The target is the bacterial molybdopterin synthase sulfur carrier subunit: MKIFLKYFSIYRDRFQKEEATRDYPSASSIKEIFLSHFQEGEDVEKFLKYTRFAVNAEFVPIETILNEGDELVFIPPVSGG

The starting binder is an antibody Fv with a heavy chain (HC) and a light chain (LC): VH: EVQLVESGGGLVQPGGSLRLSCAASGFTFSRSAMSWVRQAPGKGLEWVSVIYTRGSIHYADSVKGRFTISRHNSKNTLYLQMNSLRAEDTAVYYCARTLLFGTVWGQGTTVTVSS VL: DIVMTQSPSFLSASVGDRVTITCRASQGIYDILAWYQQKPGKAPKLLIYAGSSLQSGVPSRFSGSGSGTEFTLTISSLQPEDFATYYCQQQFGGPPWTFGQGTKLEIK

Predicted complex (target, then binder):
């Protein structure tokens, strides 16, 4: 299943790119896709708590199952605000 | 190049109906959230309705129950069926490709609701 | 609903001036804010997205800053073609997506 990813703010800086196209198993959730961006054993608690998610411009729960060709955006918390 | 061309505006009496159309090109229509936004003469911008790619639909409270948004993905066309029109619905209606970080607009079609 | 309040509603300025317009959200909207320019008889044109990112083809004299609840649009050296009405819009979460009331920028 091909997913289009957009990164901005802290995620653009962390992953050193503004966008990516990646393949995931059919019926992958946002949570599975998001966690795949981190090393095993890495502390992701704050990222999970404060990140919001949008699919094709629609804000959706992290448990949402994606479809072929969906655009997924990770919306990070803002610093200082 | 993204292009959005609205049509179907005109003069209509209160209580009447109109159907607006928006022909889209230059992007993958079926993978884009689409919206209608309106602007009354001399006034600011007001979001009217959105249709998402997963089928979810939302309306502004001011039009709920009277307006129906729909799309035909194979024709790259967005629609707005407007029923029970009121004078306060008088506006330029813009078709919009809704992006998370902003919106791309058509040139608009004018709807005038007057006796 | 998230209320967007622009300040000022009206601004008179001269060519070459630096102008700043502010937009305040009634609750946090992260960086999900856009700025639009609208000239009479024309559709709005996107200038700034994601609070601070410049849209392709927009002159670098336009800049955006802020996050959370307070955002600014700055024009560093006003040009004749910049006299227009400016709107902010939030698209955070689900609709309704709300606009500021607008700022009309006129020649002094």
């Amino acid at each position: 299943m091909k997913i289009f990813l957009k990164y901005f703010s802290i995620y653009r800086d962390r992953f050193q790119k503004e966008e990516a196209t990646r393949d995931y198993p059919s019926a992958s959730s946002i949570k599975e896709i998001f966690l795949s961006h981190f090393q095993e054993g890495e502390d992701v608690e704050k990222f999970l708590k404060y990140t919001r998610f949008a699919v094709n411009a629609e804000f959706v729960p992290i448990e949402t199952i994606l479809n072929e060709g969906d655009e997924l955006v990770f919306i990070p918390p803002v610093s200082g605000g | 190049e993204v292009q959005l061309v609205e049509s179907g505006g005109g003069l209509v009496q209160p209580g009447g109906s109109l159907r607006l159309s928006c022909a889209a090109s230059g992007f993958t229509f079926s993978r884009s959230a689409m919206s209608w936004v309106r602007q009354a003469p001399g006034k600011g911008l007001e979001w009217v309705s959105v249709i998402y790619t997963r089928g979810s639909i939302h309306y502004a409270d001011s039009v709920k129950g009277r307006f129906t948004i729909s799309r035909h993905n194979s024709k790259n066309t967005l629609y707005l069926q407007m029923n029970s029109l009121r004078a306060e619905d008088t506006a330029v209606y813009y078709c919009a490709r809704t992006l998370l970080f902003g919106t791309v607009w058509g040139q608009g079609t004018t709807v005038t609701v007057s006796s | 609903d998230i209320v967007m309040t622009q300040s000022p509603s009206f601004l008179s300025a001269s060519v070459g001036d630096r102008v700043t317009i502010t937009c305040r959200a009634s609750q946090g909207i992260y960086d999900i804010l856009a700025w639009y320019q609208q000239k009479p008889g024309k559709a709005p044109k996107l200038l700034i997205y994601a609070g601070s990112s410049l849209q392709s083809g927009v002159p670098s004299r336009f800049s955006g800053s802020g996050s959370g609840t307070e955002f600014t649009l700055t024009i560093s050296s006003l040009q004749p073609e910049d006299f227009a009405t400016y709107y902010c819009q939030q698209q955070f979460g689900g609709p309704p997506w709300t606009f500021g009331q607008g700022t009309k920028l006129e020649i002094k």

The site is a patch of strands and loops where the hydrophobic target residues F8, F59, V73 and I75 lie among polar ones such as R52, N56, E58 and D70. At the start, HC L100, HC F101 and LC F92 cover the hydrophobic part, while the first two HC loops meet the polar part. Numbering is sequential along each chain, and residues without an HC or LC label belong to the target. All structures and effects on binding described here come from computation, not from experiment. Each mutant is made from the baseline, the best design up to that point.

The first mutant combines HC Y52→K with LC Y30→T. HC Y52, in CDR-H2, rests against E58. LC Y30, in CDR-L1, hydrogen-bonds to the backbone of Y50 and lies across R52 and the stretch from I75 to V78. Relative to the baseline, the pair makes the predicted interaction much weaker. No reliable pose emerges, so the loss cannot be traced to either tyrosine.

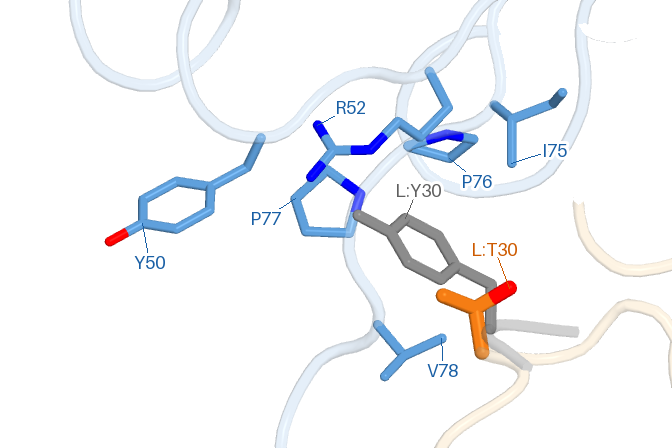
LC Y30→T is laid onto the baseline pose near Y50, R52 and I75 to V78, with the old side chain gray, the new one orange and target residues blue. In every panel, a dashed line is a polar contact in that particular model; only those that persist from model to model count as bonds in the text.

The next mutant pairs HC Y52→K with HC R31→T. Besides the ring against E58, this replaces a CDR-H1 arginine that forms a salt bridge with D70, touches G69 and hydrogen-bonds to the E68 backbone. Under this variant, interaction is expected to be strongly disfavoured. The binding geometry is again uncertain. The shared lysine substitution is the natural suspect, which suggests that a positive charge near E58 is no substitute for a ring.

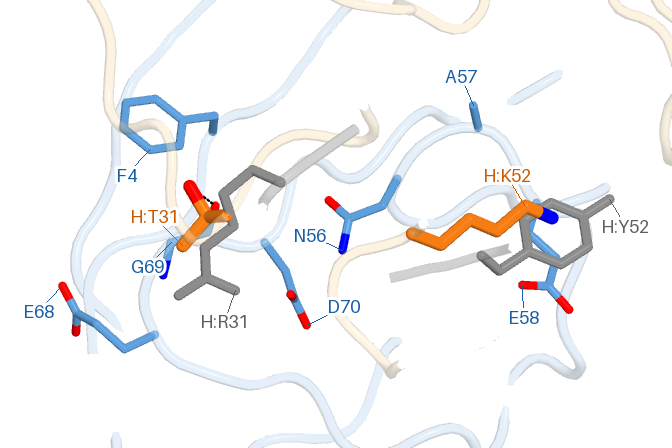
HC R31→T and HC Y52→K are shown with N56 to E58 and E68 to D70.

LC Y30→S, made alone, removes the ring that spans R52 and I75 to V78, along with its bond to Y50. Predicted engagement of the target intensifies, and the mutant becomes the baseline. The serine hydrogen-bonds to the backbone of P76, LC I32 now meets F8 and I75, and HC Y52 reaches A57. The bulky tyrosine may have been holding its neighbours off the surface. Since a small hydroxyl side chain is acceptable here, the earlier loss with threonine more plausibly reflects the accompanying HC Y52→K.

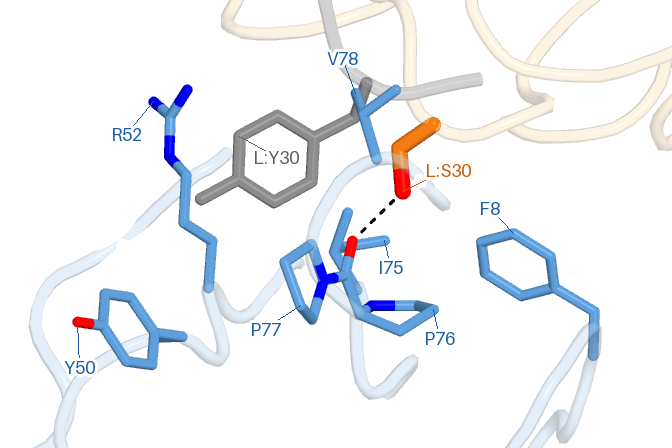
LC Y30→S is shown with F8, Y50, R52 and I75 to V78.

In CDR-L3, LC F92→Y comes with LC W97→Y. The phenylalanine sits against R52, F59 and I75, whereas the tryptophan only grazes A57. This variant's modelled binding outperforms the baseline, and both substitutions are carried forward. LC Y92 stays on F59 and I75 and hydrogen-bonds to R52, LC Y97 remains at the margin, and HC L100 gains contact with A54 and F59. Tyrosine probably suits a spot where hydrophobic surface adjoins an arginine, although the effects of the two substitutions cannot be separated.

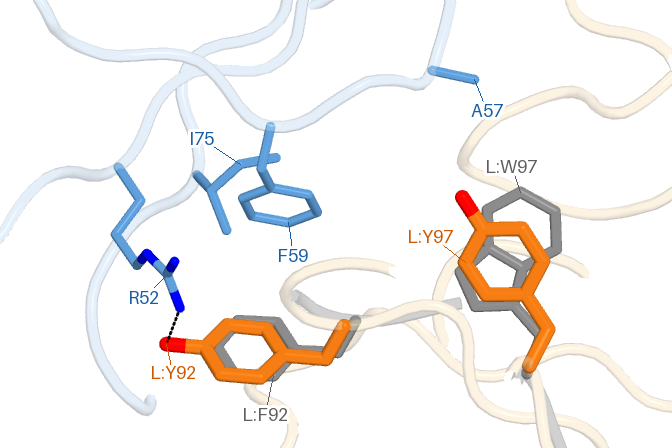
LC F92→Y and LC W97→Y are shown with R52, A57, F59 and I75.

HC R54→Q replaces a CDR-H2 arginine that pairs with D70 and hydrogen-bonds to the backbone of I65. For this variant, the computed affinity declines, and the baseline stands. The glutamine makes neither interaction and merely brushes N67. Although LC Y92 picks up a backbone hydrogen bond with R52, the net loss from this single substitution suggests that the position needs the charge and reach of arginine.

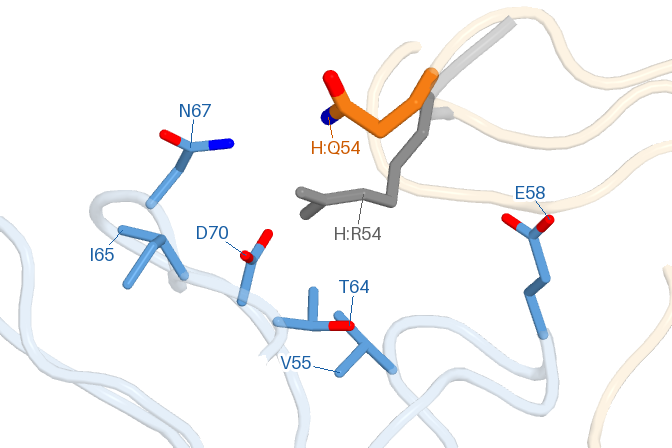
HC R54→Q is shown with target residues including I65, N67 and D70.

Another mutant brings together HC R31→K, HC T98→I, LC A50→Y and LC G93→A. All the original residues touch the baseline's site only lightly: HC R31, by now, at N56, E68 and G69, HC T98 at A57, LC A50 at F8, and LC G93 at R52 and F59. Once these substitutions are introduced, the antibody is predicted to bind about as tightly as before, and none is kept. HC K31 forms a salt bridge with D70, bonds to the E68 backbone and rests on G69. LC Y50 settles against F8, but LC I32 loses that same ring, and LC A93 has no lasting contact. The gains and losses may simply cancel.

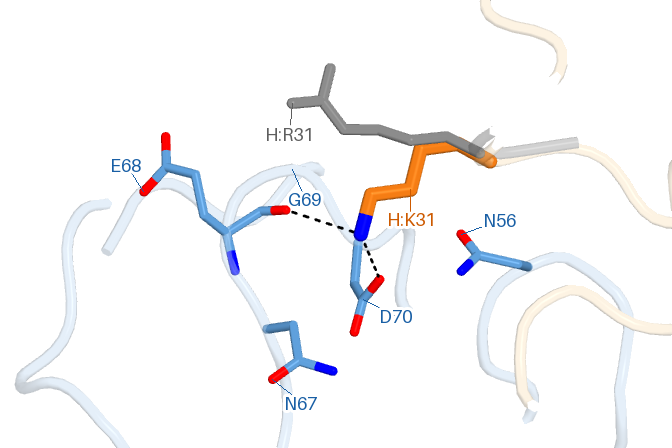
HC R31→K is shown with N56 and N67 to D70.

HC Y52→V and HC L99→V put valine in place of the ring lying on A57 and E58 and of a CDR-H3 leucine that skims A57. Together they make the modelled interaction far weaker than the baseline's. The antibody can no longer be placed with confidence. A short, branched side chain probably cannot cover the surface that the tyrosine does, though the CDR-H3 change may contribute.

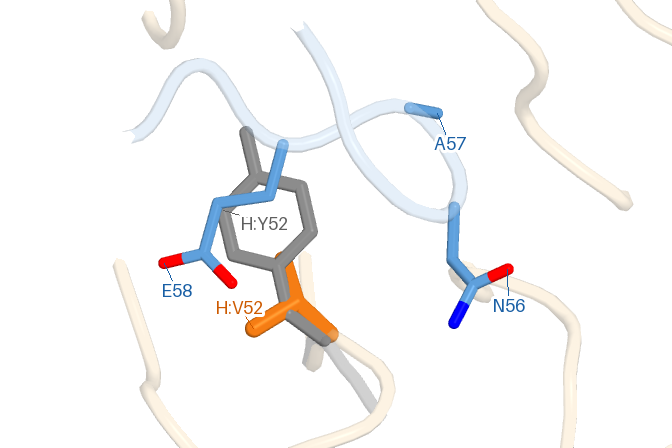
HC Y52→V is laid onto the baseline pose beside N56, A57 and E58.

HC F101→L is paired with LC Q91→W. The phenylalanine, in CDR-H3, lies against F8 and V73, and the glutamine, in CDR-L3, just reaches F59. Under this variant, interaction is predicted to be disfavoured. The leucine contacts K6 and F8 but gives up V73, and the tryptophan still hardly meets F59. HC L100 also loses A54, and LC Y92 loses F59. Either leucine fills the hydrophobic patch less well than an aromatic ring, or the large tryptophan unsettles nearby loops, or perhaps both.

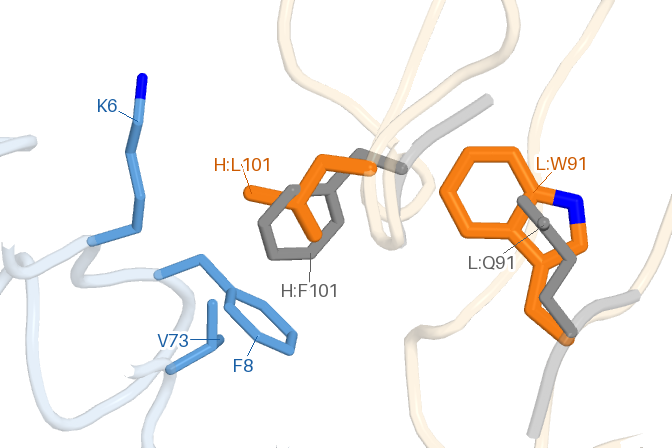
HC F101→L and LC Q91→W are shown with K6, F8 and V73.

The following mutant carries HC R31→G, HC Y52→V, LC Y92→K and LC Y97→F. HC R31 and LC Y97 are peripheral, while HC Y52 covers A57 and E58, and LC Y92 engages R52, F59 and I75. Computed engagement wanes sharply, with no dependable pose to inspect. Chemistry offers a likely explanation, since two interface rings disappear and a lysine arrives near the like-charged R52.

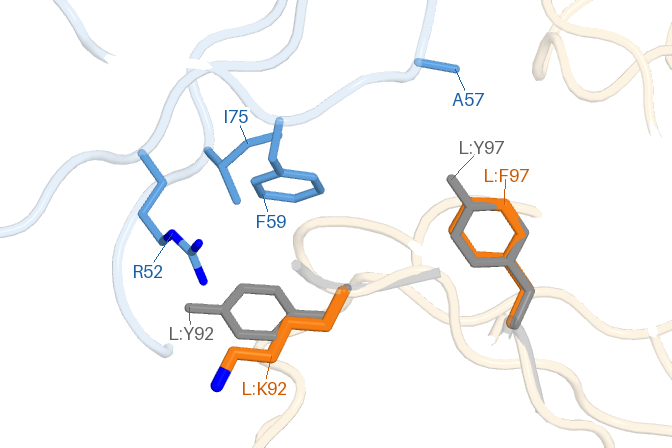
LC Y92→K and LC Y97→F are laid onto the baseline pose near R52, A57, F59 and I75.

HC A33→W is combined with LC D31→Q, LC I32→V and LC G93→W. The alanine lightly touches N56 and A57, as the glycine does R52 and F59. In CDR-L1, LC D31 and LC I32 both lean on F8, and the isoleucine also meets I75. The variant's predicted binding underperforms the baseline by a wide margin, and its contacts cannot be assigned. There may be no room for tryptophan where such small residues already reach the target, although the CDR-L1 substitutions could also loosen the hold on F8.

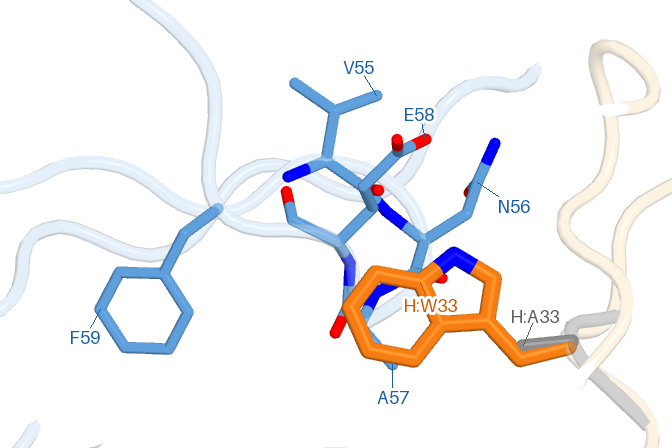
HC A33→W is laid onto the baseline pose beside V55 to F59.

In the next mutant, HC Y52→F comes with HC R31→A, HC S56→P and LC Y97→K. HC Y52 rests on A57 and E58. The others make glancing contacts, HC R31 around G69, HC S56 at E58 and LC Y97 at A57. For this variant, the expected affinity declines steeply. The phenylalanine keeps the tyrosine's contacts and the proline lies against E58, while the alanine and lysine stay marginal. However, LC S30 loses its bond to P76, and LC Y92 leaves F59. These shifts hint at a disturbed light chain but do not fully explain so large a drop.

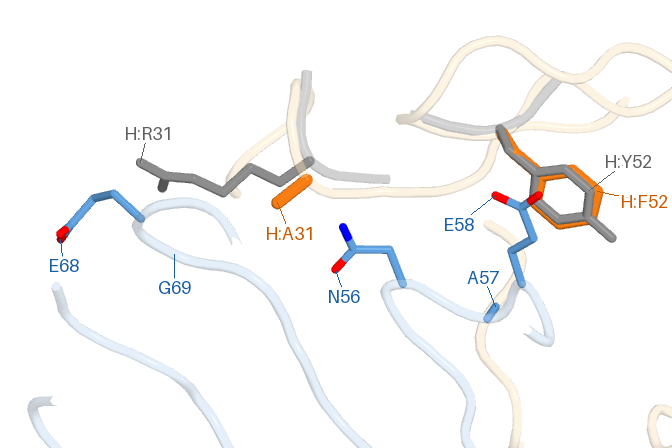
HC Y52→F and HC R31→A are shown with N56 to E58, E68 and G69.

HC R31→S and HC S56→Y both alter the rim, where the arginine brushes N56, E68 and G69 and the serine brushes E58. Once they are introduced, the antibody becomes a weaker binder in the prediction. The new serine stays loosely near N56 and G69, and the tyrosine gains no firmer hold on E58. The contacts change too little to account for the result.

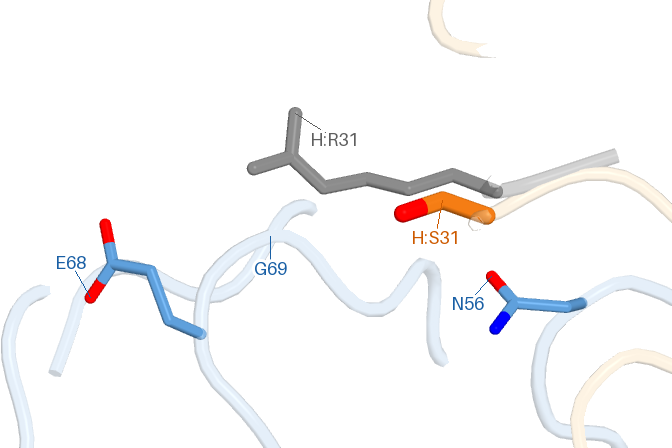
HC R31→S is shown with N56, E68 and G69.

A further mutant joins HC R31→Q, HC Y52→P, HC T98→D and LC Y49→F. Apart from HC Y52 on A57 and E58, the original contacts are faint: HC R31 near G69, HC T98 at A57 and the framework residue LC Y49 at E18. Relative to the baseline, the set makes the computed interaction much weaker, and no trustworthy pose results. Proline removes the ring and may distort CDR-H2, while aspartate may be poorly accommodated at the base of CDR-H3.

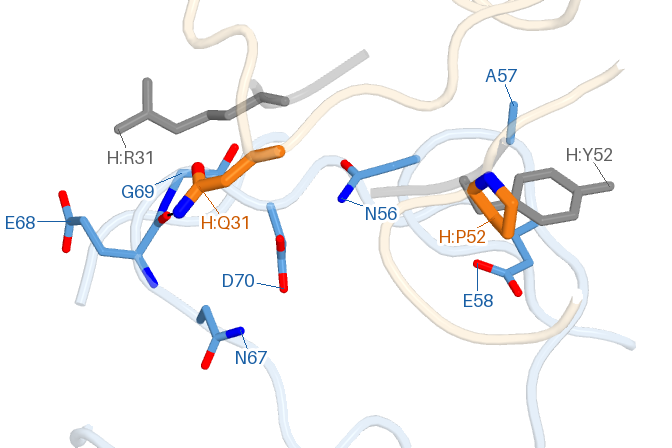
HC R31→Q and HC Y52→P are shown with N56 to E58 and N67 to D70.

HC S32→Y, HC L99→T and HC T103→M are made together with LC D31→E. HC S32 and HC T103 have no persistent contact with the target, HC L99 skims A57, and LC D31 leans on F8. Under this variant, interaction is predicted to be favoured, and all four substitutions enter the baseline. LC E31 lies against F8 and S9 and forms a salt bridge with R12, on a target helix, although LC S30 loses its bond to P76. HC T99 only grazes A57 and E71, and the other two new residues stay clear of the target. The extra methylene of glutamate plausibly brings its charge within reach of R12, but indirect effects of the HC substitutions cannot be excluded.

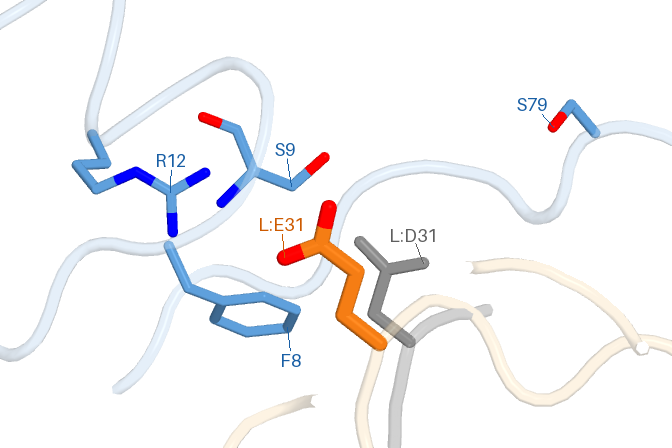
LC D31→E is shown with F8, S9, R12 and S79.

From this baseline comes a mutant with HC R31→E, HC Y52→N, HC R54→T and HC L100→P. HC R31 now rests on G69, HC Y52 covers A57 and E58, HC R54 holds I65 and D70, and HC L100 sits among A54, F59, V73 and I75. Modelled engagement wanes greatly, and the mutant is set aside without a well-defined pose. Several losses probably compound, as positive charge leaves the vicinity of D70, the CDR-H2 ring disappears, and proline replaces a central hydrophobic side chain.

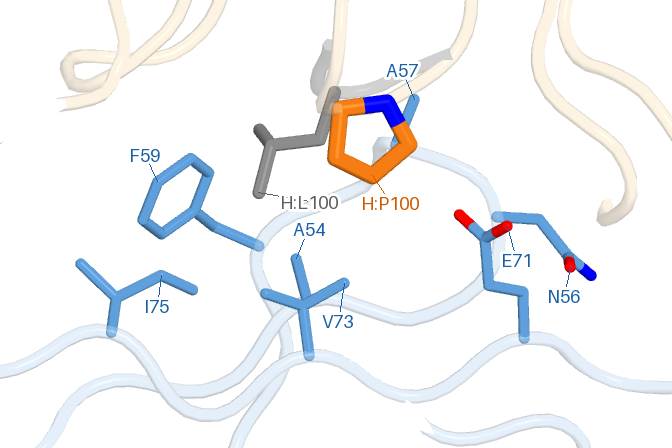
HC L100→P is laid onto the baseline pose among target residues including A54, F59, V73 and I75.

The best design overall carries HC S32→Y, HC L99→T, HC T103→M, LC Y30→S, LC D31→E, LC F92→Y and LC W97→Y. It is predicted to bind far better than the starting antibody, through a confidently modelled interface.

Its sequence is: VH: EVQLVESGGGLVQPGGSLRLSCAASGFTFSRYAMSWVRQAPGKGLEWVSVIYTRGSIHYADSVKGRFTISRHNSKNTLYLQMNSLRAEDTAVYYCARTTLFGMVWGQGTTVTVSS VL: DIVMTQSPSFLSASVGDRVTITCRASQGISEILAWYQQKPGKAPKLLIYAGSSLQSGVPSRFSGSGSGTEFTLTISSLQPEDFATYYCQQQYGGPPYTFGQGTKLEIK

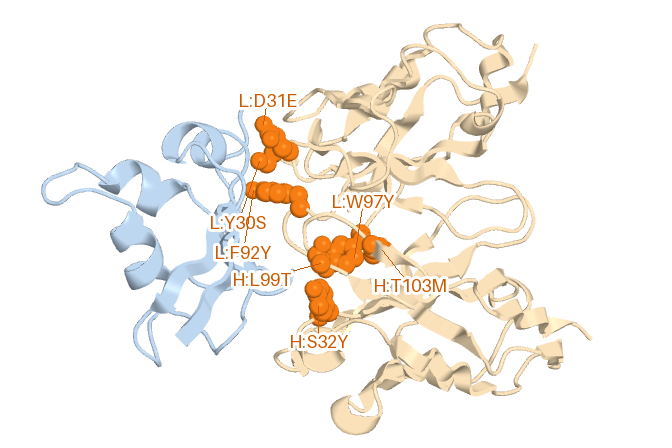
The final complex is shown with the target pale blue, the binder pale orange and the side chains that differ from the start as orange spheres.

For this target, the predictions favour hydrophobic cover over the strands, with complementary charges at the edges. In the best design, HC L100 and HC F101 cover the patch around V73, LC I32 spans F8 and I75, and LC Y92 lies on F59, I75 and V78, though its hydrogen bond to R52 does not persist. At the edges, HC T53 bonds to N56 and the framework residue LC T69 to the G81 backbone. The clearest preferences, each from a single substitution, are arginine over glutamine at HC 54, facing D70, and serine over tyrosine at LC 30. Glutamate at LC 31, facing R12, tyrosine at LC 92 and phenylalanine at HC 101 have support only from combined substitutions.

The predictions also favour keeping tyrosine at HC 52, against A57 and E58, since every mutant that replaces it fares far worse, although none replaces it alone. With the same caution, they argue against tryptophan at HC 33, LC 91 or LC 93, lysine in place of the CDR-L3 tyrosines, and proline in the HC loops that meet the target.